User: Which surface of the target does this 88-residue minibinder cover? The target is an integrase DNA-binding domain-containing protein from Pasteurellaceae, or possibly one domain of it.

Target sequence: MPRTTKPLTNTEVERSKPKEKEYSLSDGNGLTLRIKPNGSKPWLFNYYHPITKKRTNAGLGTYPALSLAQARSIREEYRSFLAQDIATGT

Starting binder: SPYDGLIVRLDGVTVRPRILSDRPSLLLIRVRERARGITYELMLDLDDQGRPVLATVRASVKEAVRRRFTVIDENGRESTFDLVVRPQ

This is the structural model for those sequences.
Amino acid sequence: MPRTTKPLTNTEVERSKPKEKEYSLSDGNGLTLRIKPNGSKPWLFNYYHPITKKRTNAGLGTYPALSLAQARSIREEYRSFLAQDIATGT
Amino acid sequence: SPYDGLIVRLDGVTVRPRILSDRPSLLLIRVRERARGITYELMLDLDDQGRPVLATVRASVKEAVRRRFTVIDENGRESTFDLVVRPQ
């Protein structure tokens, strides 16, 4: 299956089930839900770190304590911070 | 929030930051420097113990300035960052 960046639905997140190996569901714009074999569902935000110059994953919290809507809101807050144009790199 | 007691020392001056977001691996805070009227936003990358290990700073400044930020948690753990804040 080619990977797509279609946004997740609440139903997809709710119905995601643990499998033998961990897997991920992408909401796009750096937000991913990981489904671990033990049933844990952490939200991860992937971004390009402006200091280290490397892709970085940050744990935001776990589903269902952190909902899809809450994870999206947090992603946008950090994306807004990171999107500010920095003269320090010029 | 485990960061409700967080204090920032900005070039030796103690300020209480506003916590904008506190996640297991990221902390976003706002710090106001009253003397200069500058508002800083810091994105802090956190280690597994919740200690800040990297700081990215943003502010609206007209020229580059160097600021020393010391982040102090409720247990007195300190993390210090010497940062250059550049015009946006």
């Amino acid at each position: 299956m080619p990977r797509t960046t279609k946004p997740l639905t609440n139903t997809e997140v709710e119905r995601s089930k643990p499998k033998e190996k961990e897997y991920s569901l992408s909401d796009g714009n750096g937000l991913t839900l990981r489904i671990k074999p033990n049933g844990s569902k952490p939200w991860l935000f992937n971004y390009y770190h402006p200091i280290t110059k490397k892709r970085t994953n940050a744990g935001l919290g776990t589903y269902p304590a952190l909902s899809l809507a809450q994870a999206r809101s947090i992603r946008e807050e950090y994306r807004s911070f990171l999107a500010q144009d920095i003269a320090t790199g010029t | 929030s485990p960061y409700d007691g967080l204090i920032v020392r900005l070039d030796g001056v103690t300020v209480r930051p506003r916590i904008l977001s506190d996640r297991p691996s990221l902390l976003l805070i706002r710090v106001r420097e009253r003397a200069r009227g500058i508002t800083y936003e810091l994105m802090l990358d956190l280690d597994d113990q919740g200690r800040p290990v990297l700081a990215t700073v943003r502010a609206s400044v007209k020229e580059a300035v160097r600021r020393r930020f010391t982040v102090i948690d409720e247990n007195g753990r300190e993390s210090t960052f010497d940062l250059v804040v550049r015009p946006q």

Expert: It covers a target helix bearing Ile74, Tyr78, Phe81 and Leu82, along with neighboring strands carrying Tyr47, His49 and Ala58 through Gly61. Every structure described here, and every gain, loss or tie in binding, is computed rather than measured.

User: If the starting binder acquires R58I, which way does binding move?

Expert: Downward, the prediction says. Isoleucine keeps arginine's packing against target Phe81 and Gln84, but binder Leu28 loses its contact with target Glu77 and its backbone hydrogen bond to target Tyr78. The cost may therefore arise away from the substitution itself.

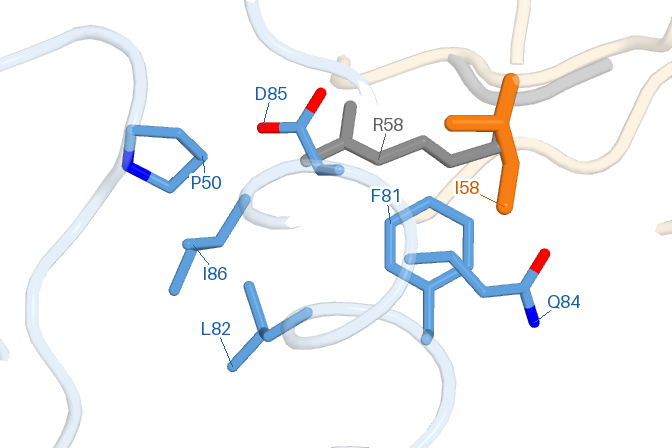
R58I near target Phe81 and Gln84, with the old side chain gray, the new one orange and target residues blue. The close-ups each come from a single predicted structure, whose polar contacts are dashed; the text follows the consensus of the predictions, so the two can differ.

User: Is V84P worth synthesizing for tighter binding?

Expert: No, it is expected to bind worse. Binder Val84 has no stable target contact, yet the variant cannot be placed reliably on the target. Proline lacks a backbone amide hydrogen and may disrupt this strand.

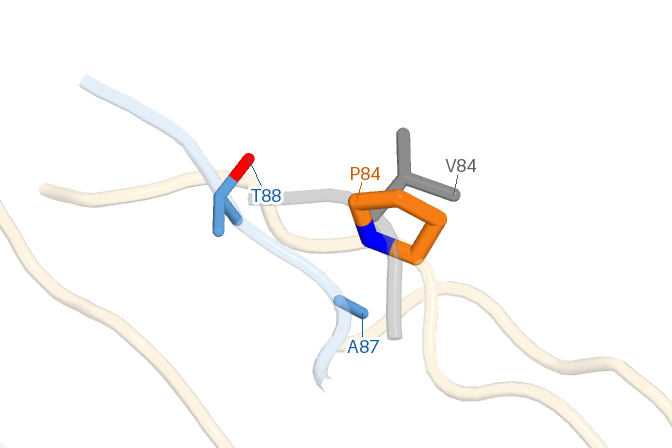
V84P beside target Ala87 and Thr88.

User: Does R23V bind less well than the starting design?

Expert: No, it is predicted to bind far better and becomes the best design so far. Valine gives up arginine's hydrogen bond to the backbone of target Leu60 but still rests against target Leu60 and Ile74. A compact, strand-favoring hydrophobic residue plausibly suits that nonpolar patch better than a long, charged one.

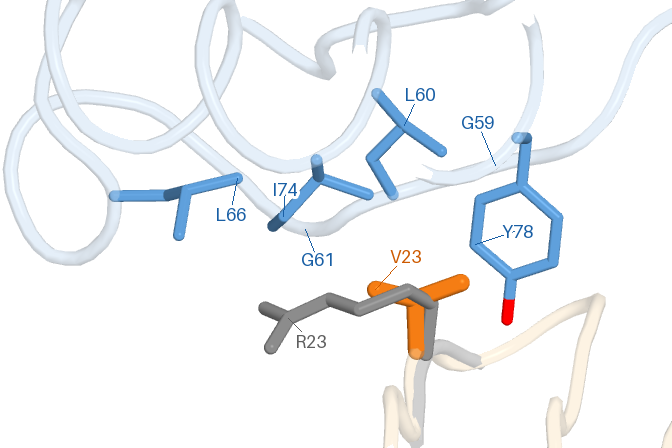
R23V with target Leu60 and Ile74.

User: With R23V carried forward, does V85L make a weaker or stronger partner?

Expert: Apparently neither, as modelled, so it is not kept. Binder Val85, on a strand, makes no lasting contact, and leucine only grazes target Ala87. New packing elsewhere, against target Ile51 and Ile86, brings no evident benefit.

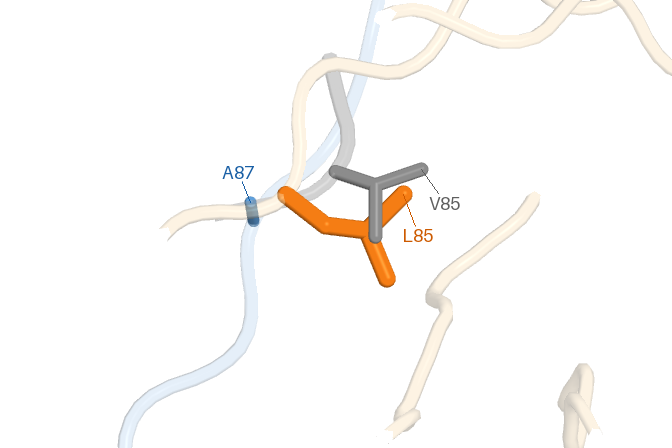
V85L next to target Ala87.

User: True or false: L28I would outperform the best design so far.

Expert: False, it is predicted to underperform badly. Both side chains lie against target Tyr78 and Phe81, but this strand residue's backbone hydrogen bond to Tyr78 disappears. Isoleucine branches closer to the backbone, which may shift the strand. A new hydrogen bond from binder Ser21 to target Glu77 does not compensate.

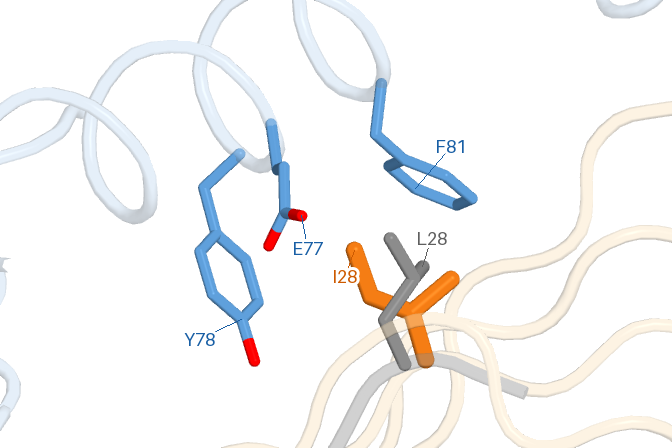
L28I facing target Glu77, Tyr78 and Phe81.

User: Suppose the best design so far acquires L26R. Where does binding go?

Expert: Downward, by the computed estimate. Binder Leu26 sits on a strand against target Tyr47, Ala58 and Tyr78. Arginine trades the Tyr47 packing for a hydrogen bond, while binder Asp45 loses its own bond to that tyrosine. Backbone bonds to target Tyr78 vanish too, suggesting that arginine fits this aromatic site poorly.

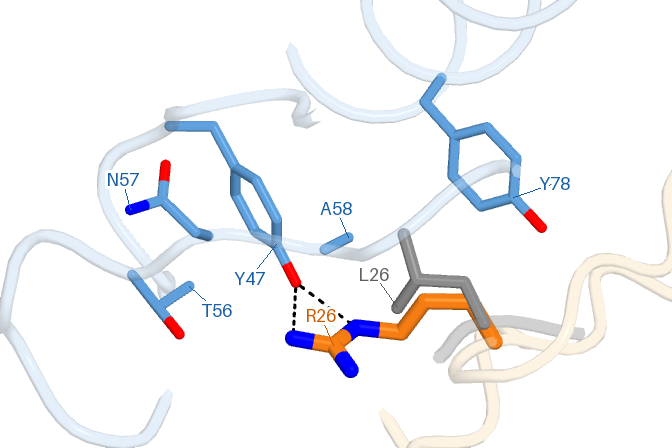
L26R among target Tyr47, Ala58 and Tyr78.

User: Would S21Y with R86T be worth making?

Expert: No, predicted binding is far worse. Binder Ser21 hydrogen-bonds to target Tyr78, whereas binder Arg86, in a loop, has no steady partner. The variant has no dependable bound arrangement. Tyrosine might crowd the target helix, but the two effects cannot be separated.

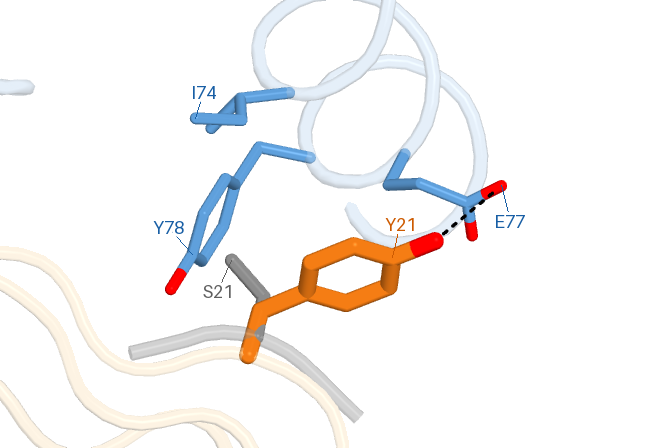
S21Y near target Ile74, Glu77 and Tyr78.

User: Does a variant with E74P and L83A bind less well than the best design so far?

Expert: No, it is modelled to bind better, and both substitutions are carried forward. Neither the binder's loop position 74 nor its strand position 83 touches the target consistently, before or after. Binder Leu54 gains packing against target His49 and Ile51, hinting at an indirect effect that cannot be assigned to either substitution.

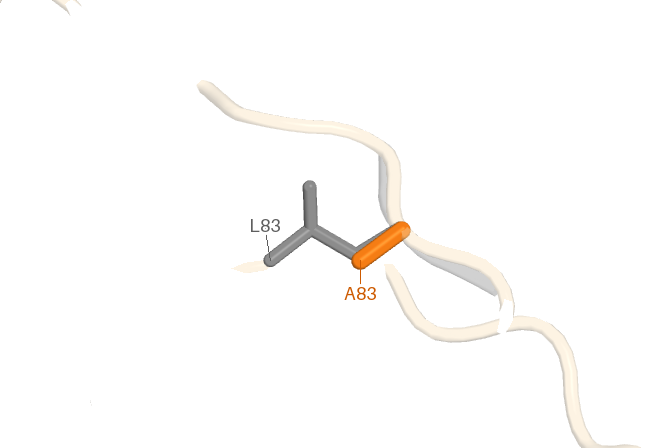
L83A, with no target residue close enough to draw.

User: Is the binder a weaker or stronger partner with L28I and D45E together?

Expert: Much weaker, it appears from the prediction, which finds no trustworthy placement. Beforehand, binder Leu28 lies against the target helix and binder Asp45 hydrogen-bonds to target Tyr47 and His49. L28I is already costly alone, so the effect of the longer glutamate remains unknown.

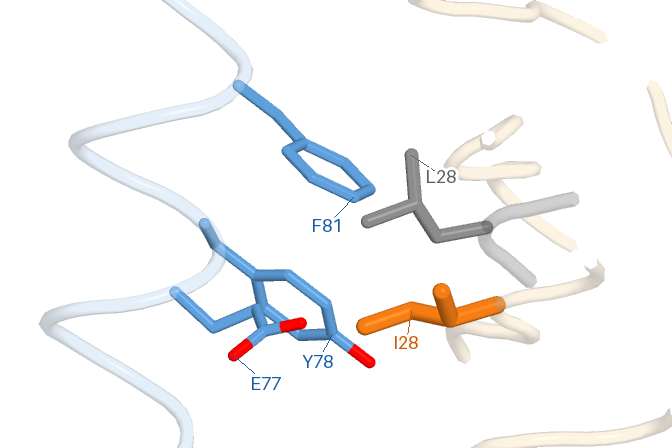
L28I beside target Glu77, Tyr78 and Phe81.

User: True or false: M43I would beat the best design so far.

Expert: False, its computed binding falls far short. Binder Met43 reaches from a strand to target Tyr47, Tyr78, Phe81 and Leu82. Isoleucine misses Tyr47, and binder Asp45 loses its hydrogen bond there, although new contacts form near the target's C-terminus. Methionine's flexible, unbranched chain probably fits better among these rings.

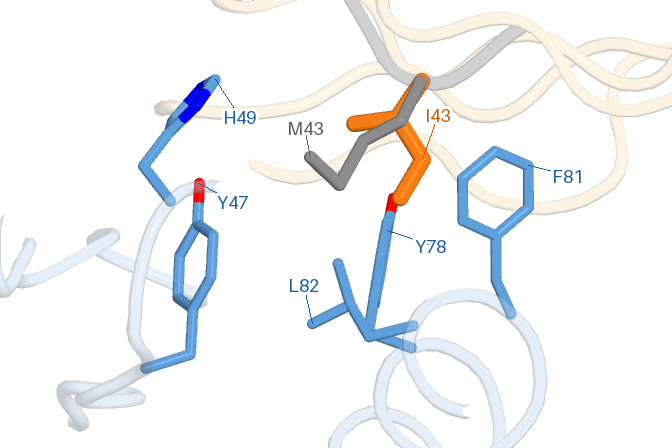
M43I amid target Tyr47, Tyr78, Phe81 and Leu82.

User: If S21L and R58K come in together, which direction does binding take?

Expert: Downward is the expectation. Binder Leu21 touches target Ile74, Glu77 and Tyr78 but lacks serine's hydrogen bond to Tyr78. Binder Lys58 contacts target Phe81 and Gln84, without the salt bridge to target Asp85 that arginine makes in the best design so far. Binder Leu28 also loses its backbone bond to target Tyr78. Any of these polar losses could contribute.

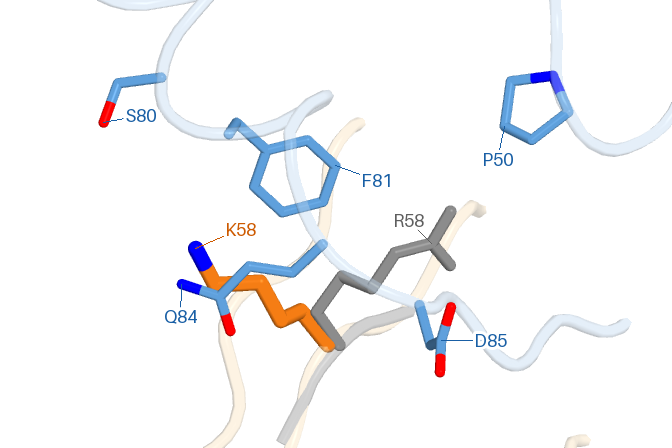
R58K near target Phe81, Gln84 and Asp85.

User: Is M43H worth synthesizing if I want a tighter binder?

Expert: No, it is predicted to bind far worse, and its position on the target is uncertain. Histidine is more rigid and polar than methionine, so it may be unable to nestle among the target's aromatic rings and Leu82.

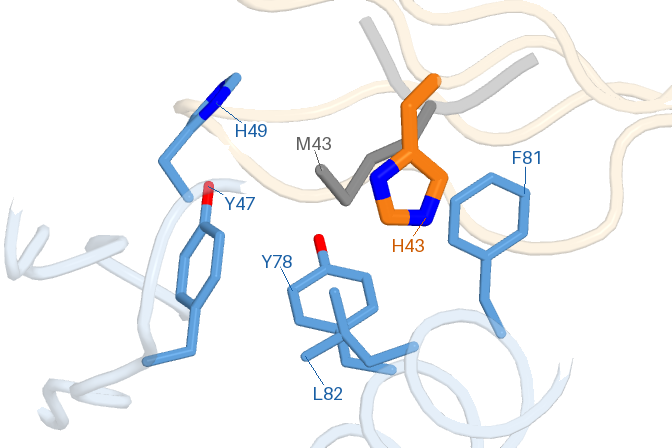
M43H with target Tyr47, Tyr78, Phe81 and Leu82.

User: Does L54D bind less well than the best design so far?

Expert: Yes, much less well, as modelled. Binder Leu54 extends from a strand onto target His49 and Ile51, whereas aspartate merely brushes Ile51. A short, charged side chain seems a poor replacement for that nonpolar cover.

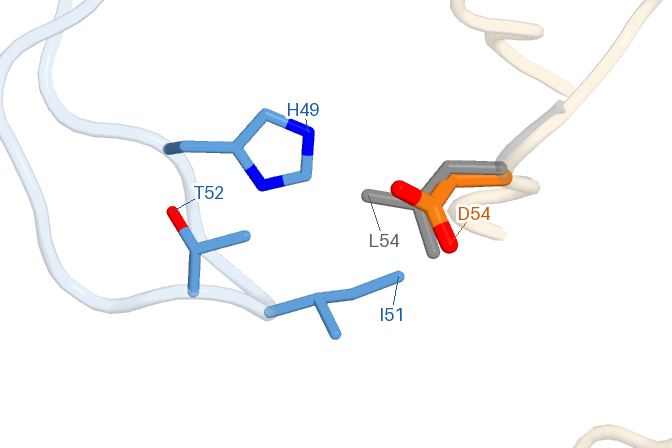
L54D beside target His49 and Ile51.

User: Do L27Y and M43V together give a weaker or stronger partner?

Expert: A far weaker one in the prediction, with no reliable complex to inspect. Binder Leu27 only skims target Tyr78, while binder Met43 sits within the target's aromatic cluster. Valine may be too short, echoing M43I, but the new tyrosine could share responsibility.

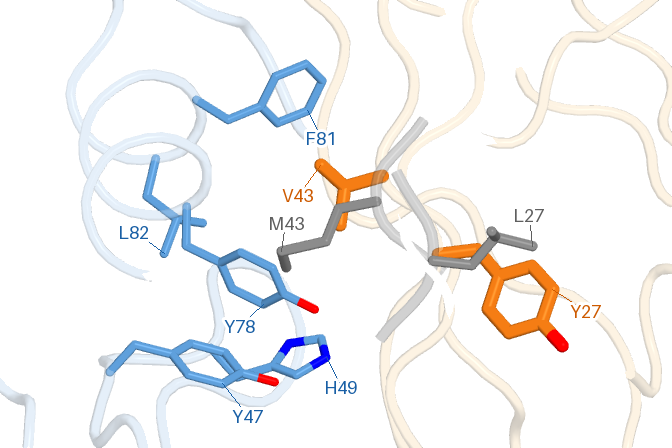
M43V and L27Y with target Tyr47, Tyr78 and Phe81.

User: True or false: D22A would outperform the best design so far.

Expert: True, it is predicted to bind better, and it is carried forward. Neither aspartate nor alanine at this strand position holds a target contact, so the contacts do not explain the gain.

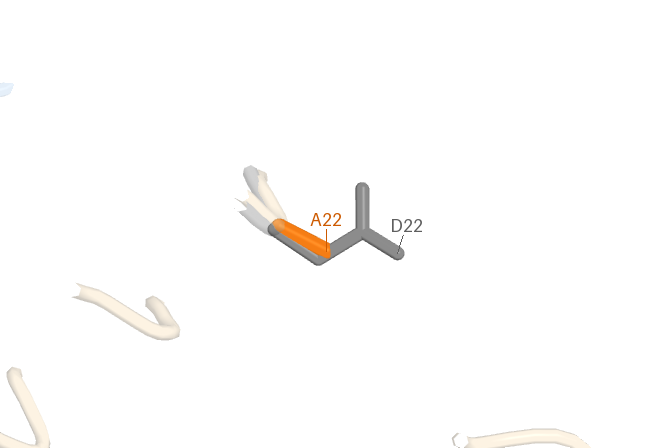
D22A, with no target residue near enough to show.

User: If that design then acquires L26F, how does binding move?

Expert: Sharply downward, by the computed estimate. Phenylalanine keeps leucine's contacts with target Tyr47, Ala58 and Tyr78 and adds target Leu60. However, binder Asp45 loses its hydrogen bond to target Tyr47, and binder Thr56 leaves target Pro50. The larger ring may push neighboring parts of the interface apart.

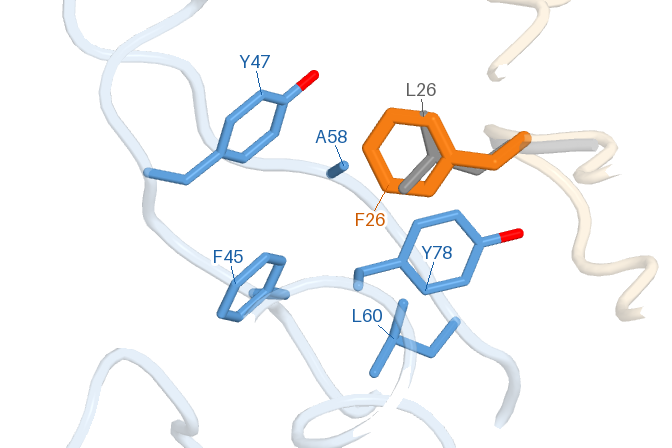
L26F among target Tyr47, Ala58, Leu60 and Tyr78.

User: Is L28Y worth making for stronger binding?

Expert: No, its expected binding is far worse. Tyrosine still meets target Tyr78 and Phe81 but loses the contact with target Glu77 and the backbone bond to Tyr78. L28I loses that same bond, suggesting that leucine's shape helps seat the strand.

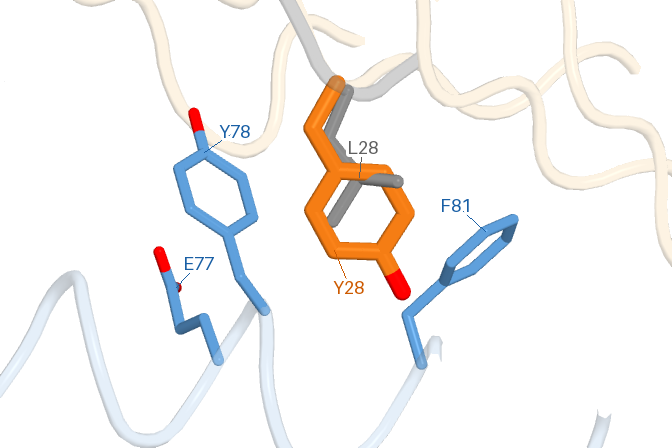
L28Y facing target Glu77, Tyr78 and Phe81.

User: Does S25T combined with M43F bind less well than the best design so far?

Expert: Yes, far less well, according to the prediction. Binder Ser25, in a loop, lies against target Ala58 and Gly59. Threonine retains a hydrogen bond to Gly59 but loses the packing and the backbone-to-backbone bond. Binder Phe43 adds target Tyr47 to methionine's current contacts, while binder Pro24 leaves target Leu60 and Gly61, and binder Leu28 loses its bond to target Tyr78. Extra bulk at either position could be responsible.

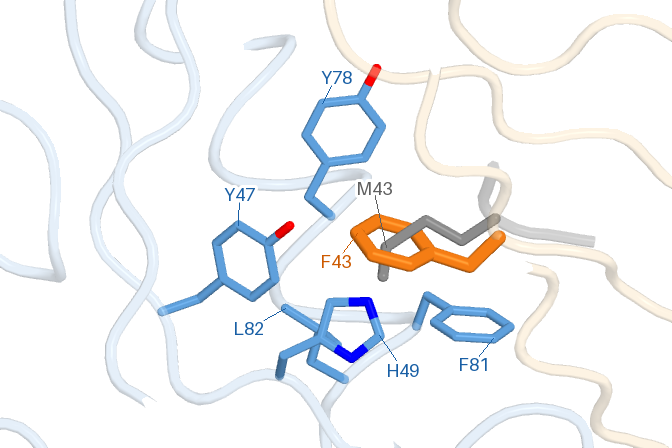
M43F amid target Tyr47, Tyr78, Phe81 and Leu82.

User: Which design ranks highest overall?

Expert: The one carrying D22A, R23V, E74P and L83A. It is predicted to bind far better than the start, and its interface is modelled with confidence.

Its sequence is: SPYDGLIVRLDGVTVRPRILSAVPSLLLIRVRERARGITYELMLDLDDQGRPVLATVRASVKEAVRRRFTVIDPNGRESTFDAVVRPQ

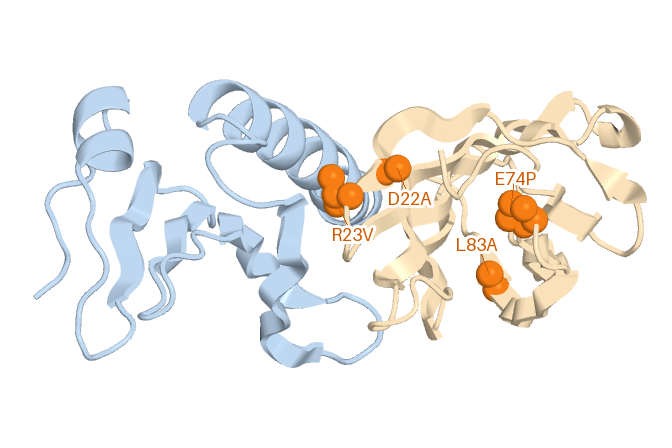
The whole final complex, with the target pale blue, the binder pale orange and side chains that differ from the start as orange spheres.

User: What does this target want from a binder?

Expert: The predictions favor a closely fitted hydrophobic center, with binder Leu26, Leu28 and Met43 against the target surface formed by Tyr47, Tyr78 and Phe81. Shape seems to matter as much as hydrophobicity, since even isoleucine at binder position 28 or 43, or phenylalanine at 26, fares badly. On the flanks, they favor compact binder Val23 against target Leu60 and Ile74, and nonpolar binder Leu54 over target His49.

They also favor keeping the hydrogen bonds from binder Ser21 and the Leu28 backbone to target Tyr78, from binder Ser25 to target Gly59, and from binder Asp45 to target Tyr47 and His49. The case for those small polar side chains is less certain, because they change only in paired substitutions.

The predictions argue against charge at binder positions 23, 26 and 54, rings or branching near the backbone in the hydrophobic center, and proline at binder strand position 84. Positions outside the interface also deserve attention, since they can raise predicted binding without touching the target.